# Fitting a nanobody to a DUF1934 protein

How can a binder cover oily side chains while also satisfying the charges and backbone groups beside them? That is the problem posed by this site, a stretch of strands and loops on the DUF1934 domain-containing protein of Negativicoccus succinicivorans.

Target: MKAVIITVNTLQRDENGQEESIELTTKGTYEKQGDVQILCYDESSLTGLTGTRTTLKLFPHSLVLMRDGKITQQQEFLPGTSQKSLYETPFGNVTLTMYTHELTHTLTNGEGEIELRYDVALEGVHANYNELIIRSREDGTN

Starting nanobody: EVQLVESGGGVVQPGGSLRLSCVASRIDYRLPNVAWYRQTPGNQRDWLATILGLNITLYADSVKGRFTVSRDNAKNTVYLQMNSLRPEDTALYYCRDVSEDYWGQGTLVTVSS

All structures, and all verdicts on whether a mutation helps, harms or preserves binding, are computed rather than measured. Numbering runs sequentially along each chain, not by an antibody scheme, and residues belong to the binder unless marked as the target's. Each trial mutates the working design, the best so far, and mutations carry forward only where stated.

## The strand face and target F91

Q: In CDR2, L54 makes a backbone hydrogen bond to target N128. Does L54Y give better predicted affinity than the starting design has?

A: Yes, better predicted affinity, and Y54 is kept. The bond remains, while the ring lies against target Y87, L96, M98 and V120, probably burying more nonpolar surface.

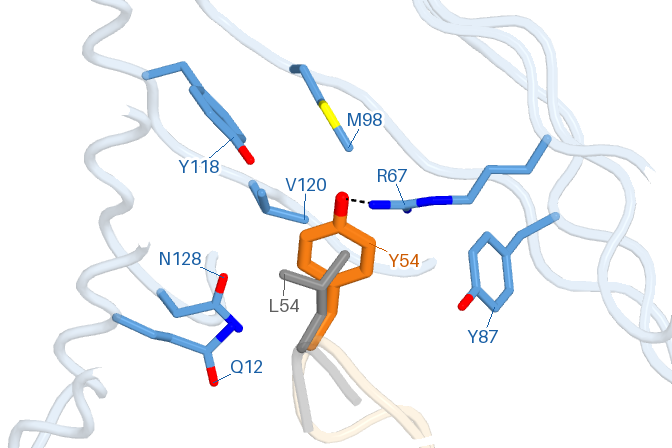
L54Y, with the old side chain gray, the new one orange, and target residues including Y87, M98 and V120 blue. Each close-up shows one of several predicted models, with close polar atoms joined by dashes; the text counts only contacts that most of the models share.

Q: Y29 grazes target S45, L52 rests on target T89, and S99 hydrogen-bonds to target G48 and K70. How does predicted affinity change with Y29R, L52G and S99R?

A: It falls sharply. No reliable binding pose emerges, so contacts cannot identify the culprit.

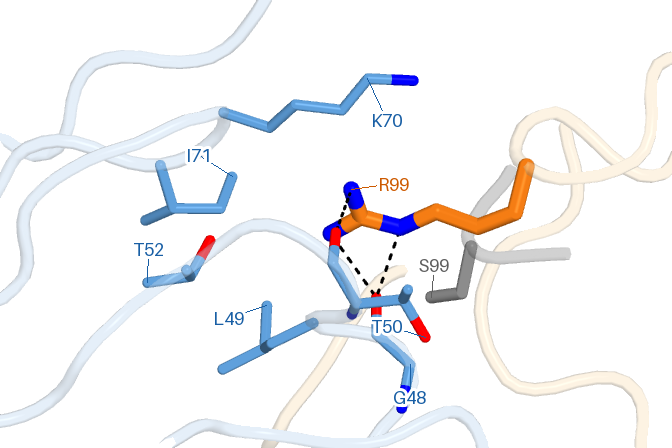
S99R beside target G48, T50 and K70.

Q: In CDR3, V98 touches target F91. Any binding benefit from V98I?

A: None; it is a predicted liability. Isoleucine still meets that ring, but R30 loses its salt bridge to target E20. The extra methyl group may nudge the binder.

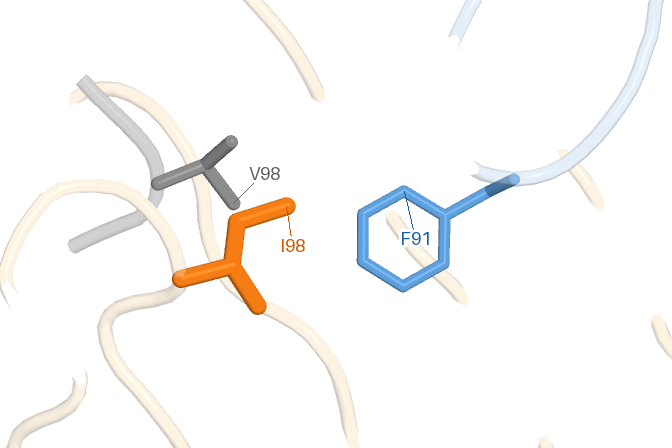
V98I beside target F91.

Q: In CDR2, T50 touches target F91, and I56 touches target Y87, V94, L96 and L122. Do T50V and I56L improve predicted affinity?

A: Yes, and both join the working design. These contacts persist, except with target L96. Y54 gains a hydrogen bond to target Q73, while Y29 and S99 settle against target S45 and L49, respectively. Together the mutations may seat the binder better.

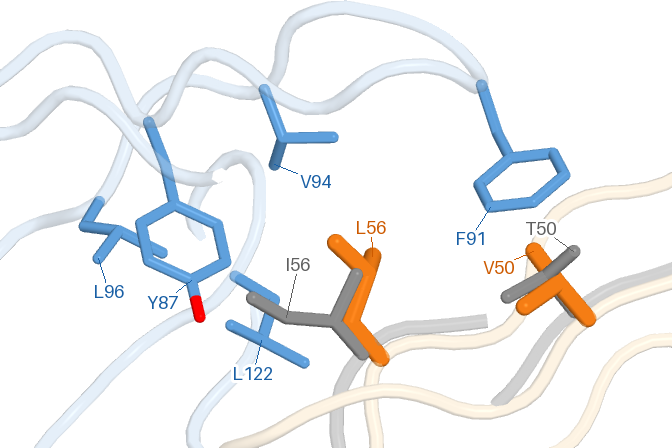
I56L and T50V with target Y87, F91, V94 and L122.

## The CDR2 tip

Q: N55 only brushes target Q12 and L122. What happens to predicted affinity with N55K?

A: It drops steeply. Lysine finds no steady partner, the binder shifts, and Y54 loses target Q73 and Y87. A long, charged side chain seems awkward here.

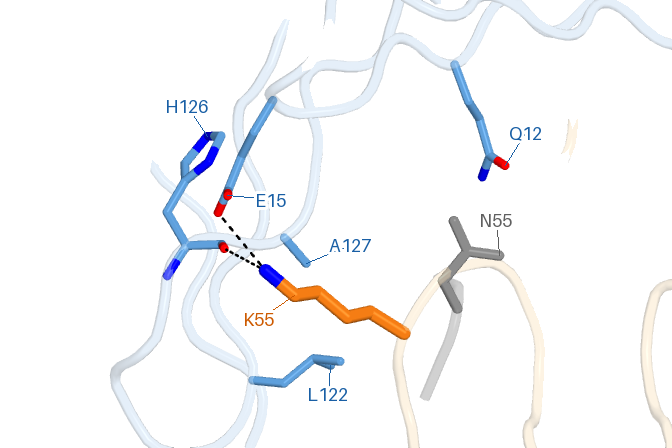
N55K near target Q12, E15 and L122.

Q: G53 grazes target Y87, while Y54 covers nonpolar side chains and hydrogen-bonds to target R67 and Q73. Any binding benefit from G53S with Y54F?

A: None; predicted binding weakens. S53 makes only glancing contacts, and F54 loses both side-chain hydrogen bonds, plus packing against target Y87 and M98. The missing hydroxyl is a plausible cause, though serine may contribute.

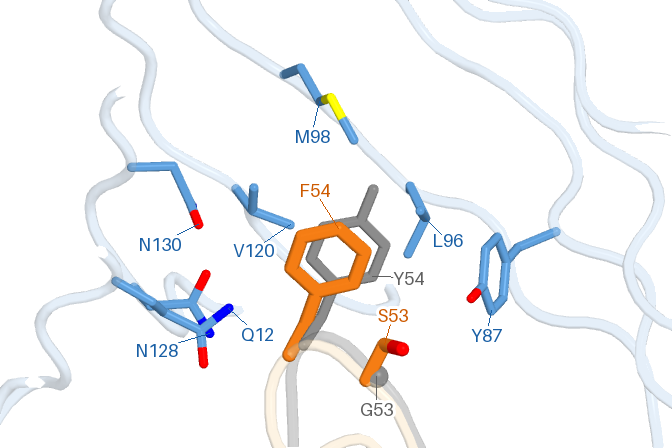
Y54F and G53S with target Y87, L96, V120 and N128.

Q: L52 rests on target T89, and Y54 on target Y87, L96, M98 and V120. Do L52V and Y54R give better affinity than the working design has?

A: No, far poorer predicted affinity, with no dependable pose. Charge probably suits that oily patch badly, but neither mutation is tested alone.

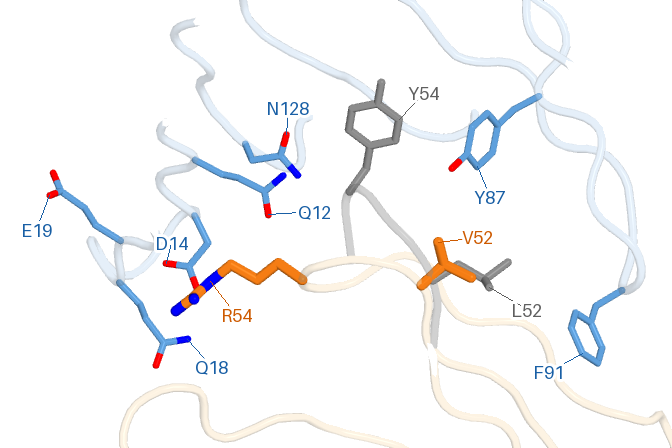
Y54R and L52V in an overlay with target Q12, Y87 and F91.

## CDR1 and the polar rim

Q: R30 pairs with target E20, touches target I22 and hydrogen-bonds to the backbone of target L46. S99 lies along target G48, L49 and T50. How do R30F and S99G change predicted affinity?

A: It falls greatly. F30 retains only target I22, and G99 barely reaches the target. Losing the salt bridge and loop packing together likely matters.

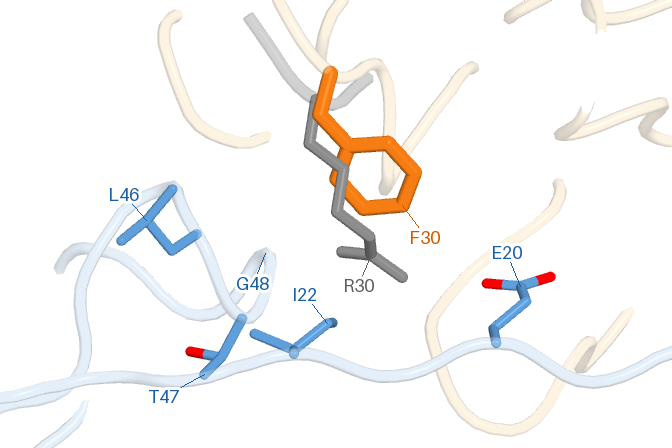
R30F beside target E20, I22 and L46.

Q: R30 pairs with target E20, A35 touches target F91, and Y54 covers the strand face. Any binding benefit from R30K, A35V and Y54R?

A: None; they are a major predicted liability, and the binder cannot be placed confidently. Arginine at 54 is again a suspect, without being isolated.

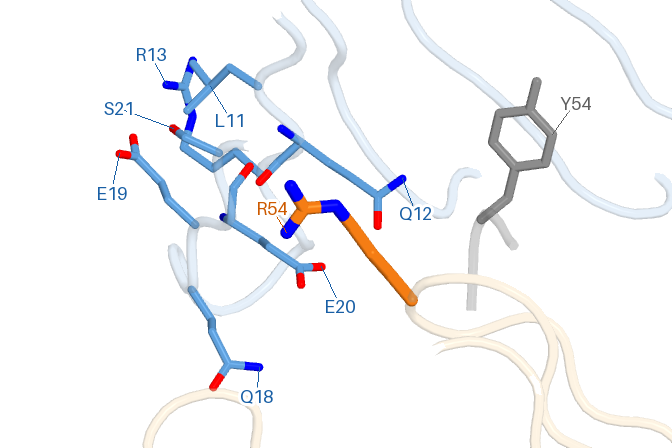
Y54R in an overlay with target Q12, E19 and E20.

Q: Y29, R30 and V50 contact target S45, E20 and F91, respectively. Do Y29W, R30G and V50K improve affinity?

A: No, predicted affinity is much poorer. The binder docks differently, with W29 and G30 by target K70 and K50 lacking a steady partner. Removing a salt bridge and putting charge in a nonpolar contact could each contribute.

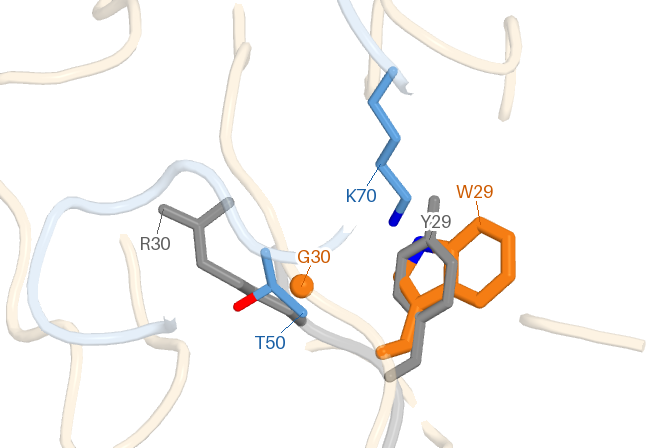
R30G and Y29W in an overlay with target T50 and K70.

Q: N55 brushes target Q12 and L122, and R96 in CDR3 brushes target F91. What do N55H and R96P do to predicted affinity?

A: It falls sharply. H55 hydrogen-bonds to target Q12 and meets target N128, but P96 has no steady contact and R30 loses target I22 and L46. Proline may distort the base of CDR3.

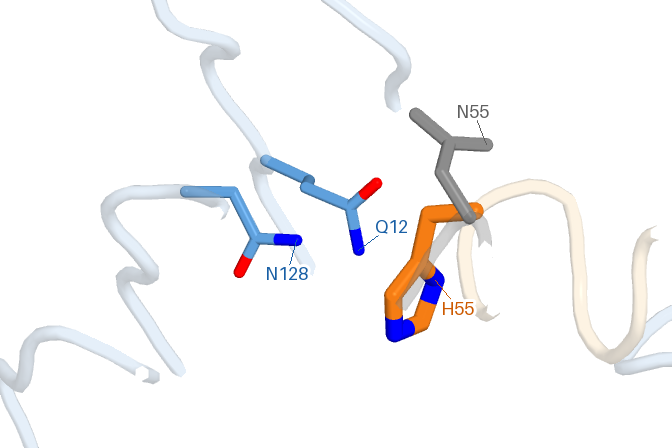
N55H with target Q12 and N128.

Q: R30 pairs with target E20, and P32 rests on target T47 and G48. Any binding benefit from R30K with P32L?

A: No predicted benefit and no real harm, so the working design stands. K30 keeps the salt bridge, and L32 adds target I22, which position 30 gives up. Conserving charge and packing may explain the tie.

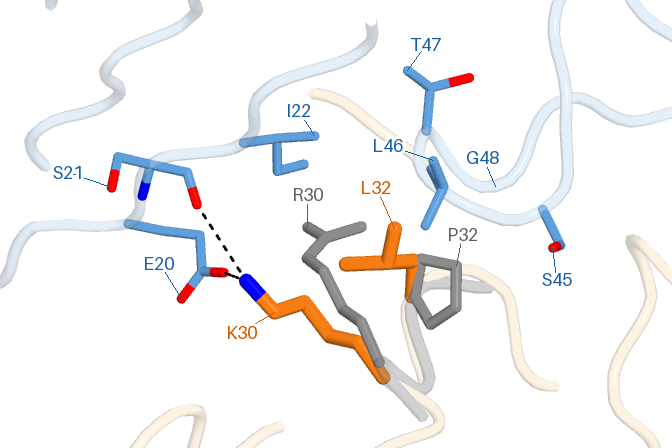
R30K and P32L with target E20, I22, T47 and G48.

## The nonpolar patch and its borders

Q: V50 touches target F91. Does the reversal V50T give better affinity?

A: No, far poorer predicted affinity. Threonine still meets the ring, but hydrogen bonds to target L46 and Q73 disappear elsewhere. With these neighbours, nonpolar valine seems to seat the binder better.

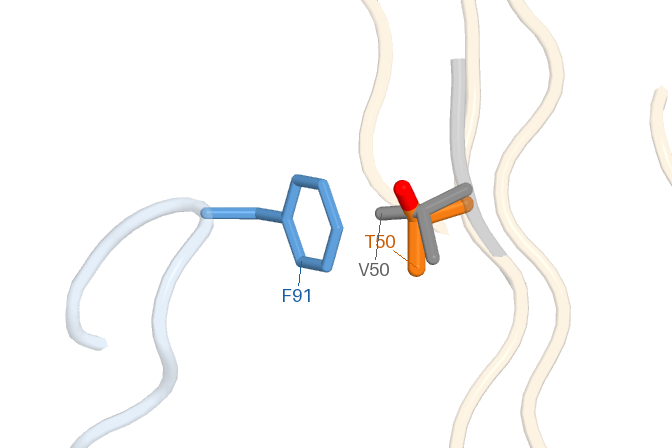
V50T beside target F91.

Q: In CDR2, L58 lies against target F91, G92 and V94. How does predicted affinity respond to L58W?

A: It drops steeply. The binder adopts another pose, with tryptophan against target L96, V120, L122 and nearby residues. The ring is probably too bulky for the original arrangement.

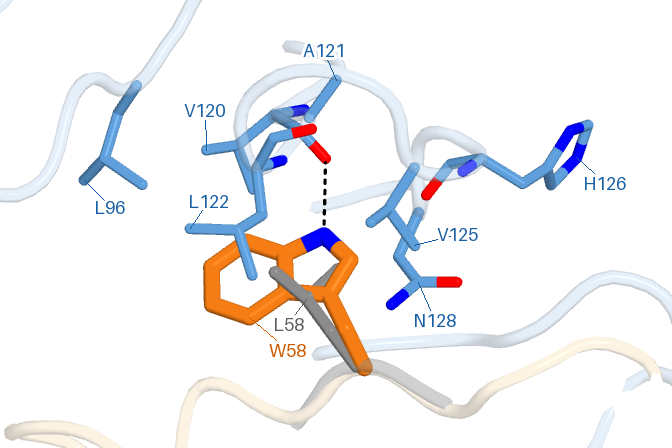
L58W in an overlay with target L96, V120, L122 and H126.

Q: L56 touches target Y87, V94 and L122, and R96 grazes target F91. Any binding benefit from L56D with R96V?

A: None; predicted binding is far weaker, and no convincing pose appears. Burying a carboxylate among oily groups is likely costly, though R96V may share the blame.

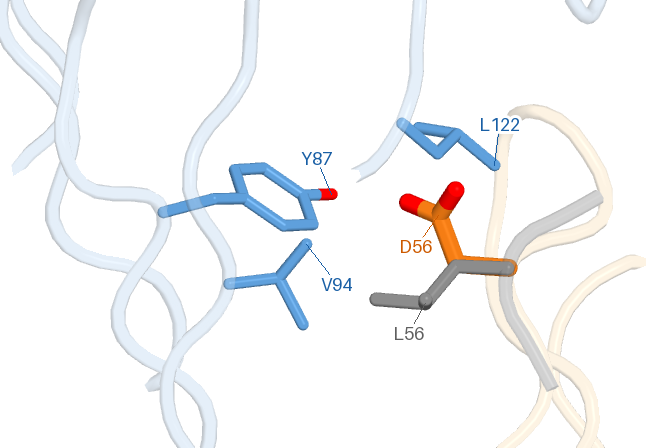
L56D in an overlay with target Y87, V94 and L122.

Q: L52 meets target T89, and Y54 covers the patch around target L96. Do L52S and Y54K improve affinity?

A: No, predicted affinity is much poorer, and the pose is uncertain. Both mutations make packing side chains more polar, which presumably suits this surface badly.

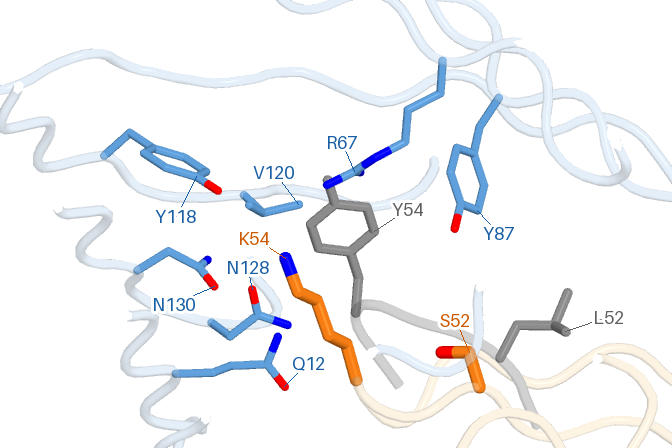
Y54K and L52S in an overlay with target R67, Y87 and V120.

Q: P32 touches target T47 and G48, N33 hydrogen-bonds to the backbone of target G48, and V50 touches target F91. How do P32L, N33F and V50T change predicted affinity?

A: It rises greatly, and all three are kept. L32 adds target I22, F33 trades the hydrogen bond for packing against target L49 and F91, and T50 retains target F91. Since P32L earlier belongs to a neutral pair and V50T alone hurts, F33 bridging two target loops is an attractive explanation, but only the combination earns the credit.

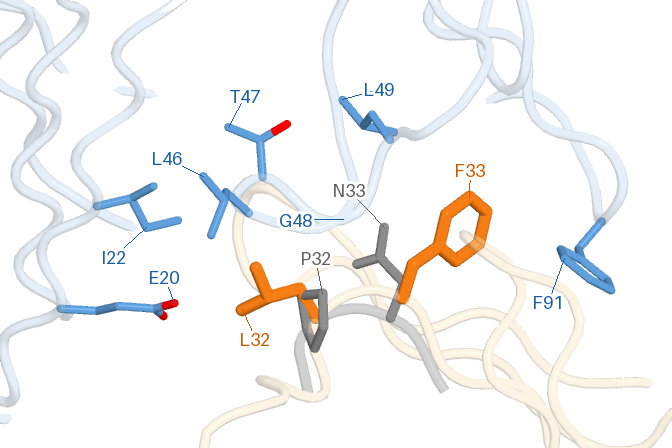
P32L and N33F with target I22, G48, L49 and F91.

Q: R30 pairs with target E20, N55 hydrogen-bonds to target Q12, and S99 hydrogen-bonds to target T50 and K70. Any binding benefit from R30T, N55Q and S99T?

A: None; they are a large predicted liability, leaving no trustworthy pose. Threonine cannot form the salt bridge, though any of the three could be responsible.

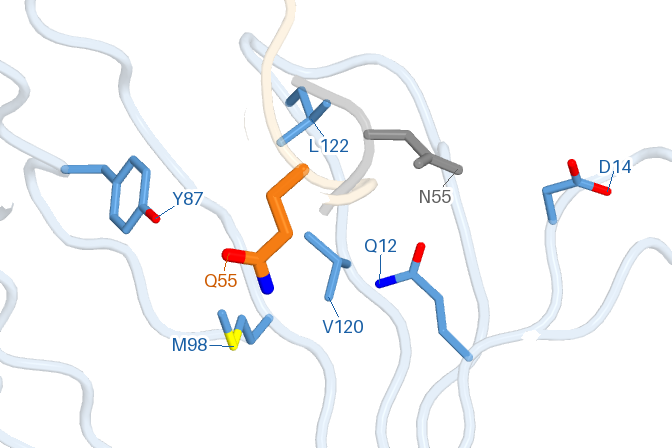
N55Q in an overlay with target Q12, D14 and L122.

## The whole interface

The best design carries P32L, N33F, L54Y and I56L, with position 50 back to threonine. Its interface is confidently modelled, and its predicted binding is far better than at the start.

Final nanobody: EVQLVESGGGVVQPGGSLRLSCVASRIDYRLLFVAWYRQTPGNQRDWLATILGYNLTLYADSVKGRFTVSRDNAKNTVYLQMNSLRPEDTALYYCRDVSEDYWGQGTLVTVSS

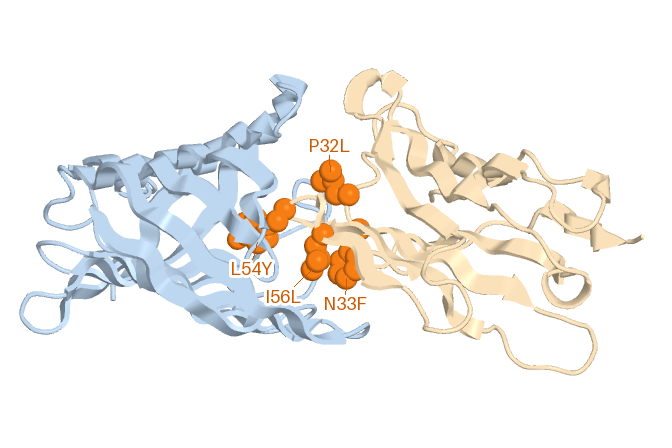
The final complex, with the target pale blue, the binder pale orange, and side chains that differ from the start as orange spheres.

The predictions favor nonpolar cover with polar anchors at its edge. On the strand face, that means leucines at 52 and 56 and tyrosine at 54, whose ring packs while its hydroxyl reaches target R67 and Q73. Around target F91, they favor aromatic F33 alongside A35, W47, L58 and V98, with L32 reaching target I22. Position 50 may depend on context: valine wins beside P32 and N33, but is untested beside L32 and F33.

At the rim, the favored designs keep a positive side chain at 30 facing target E20, and small hydrogen-bonding residues at 55 and 99. The predictions discourage extra bulk at 58 or 98 and lysine at 55. Less certainly, because those mutations come in groups, they also discourage charge at 50, 54 or 56, shrinking L52, replacing R96 and removing the charge at 30.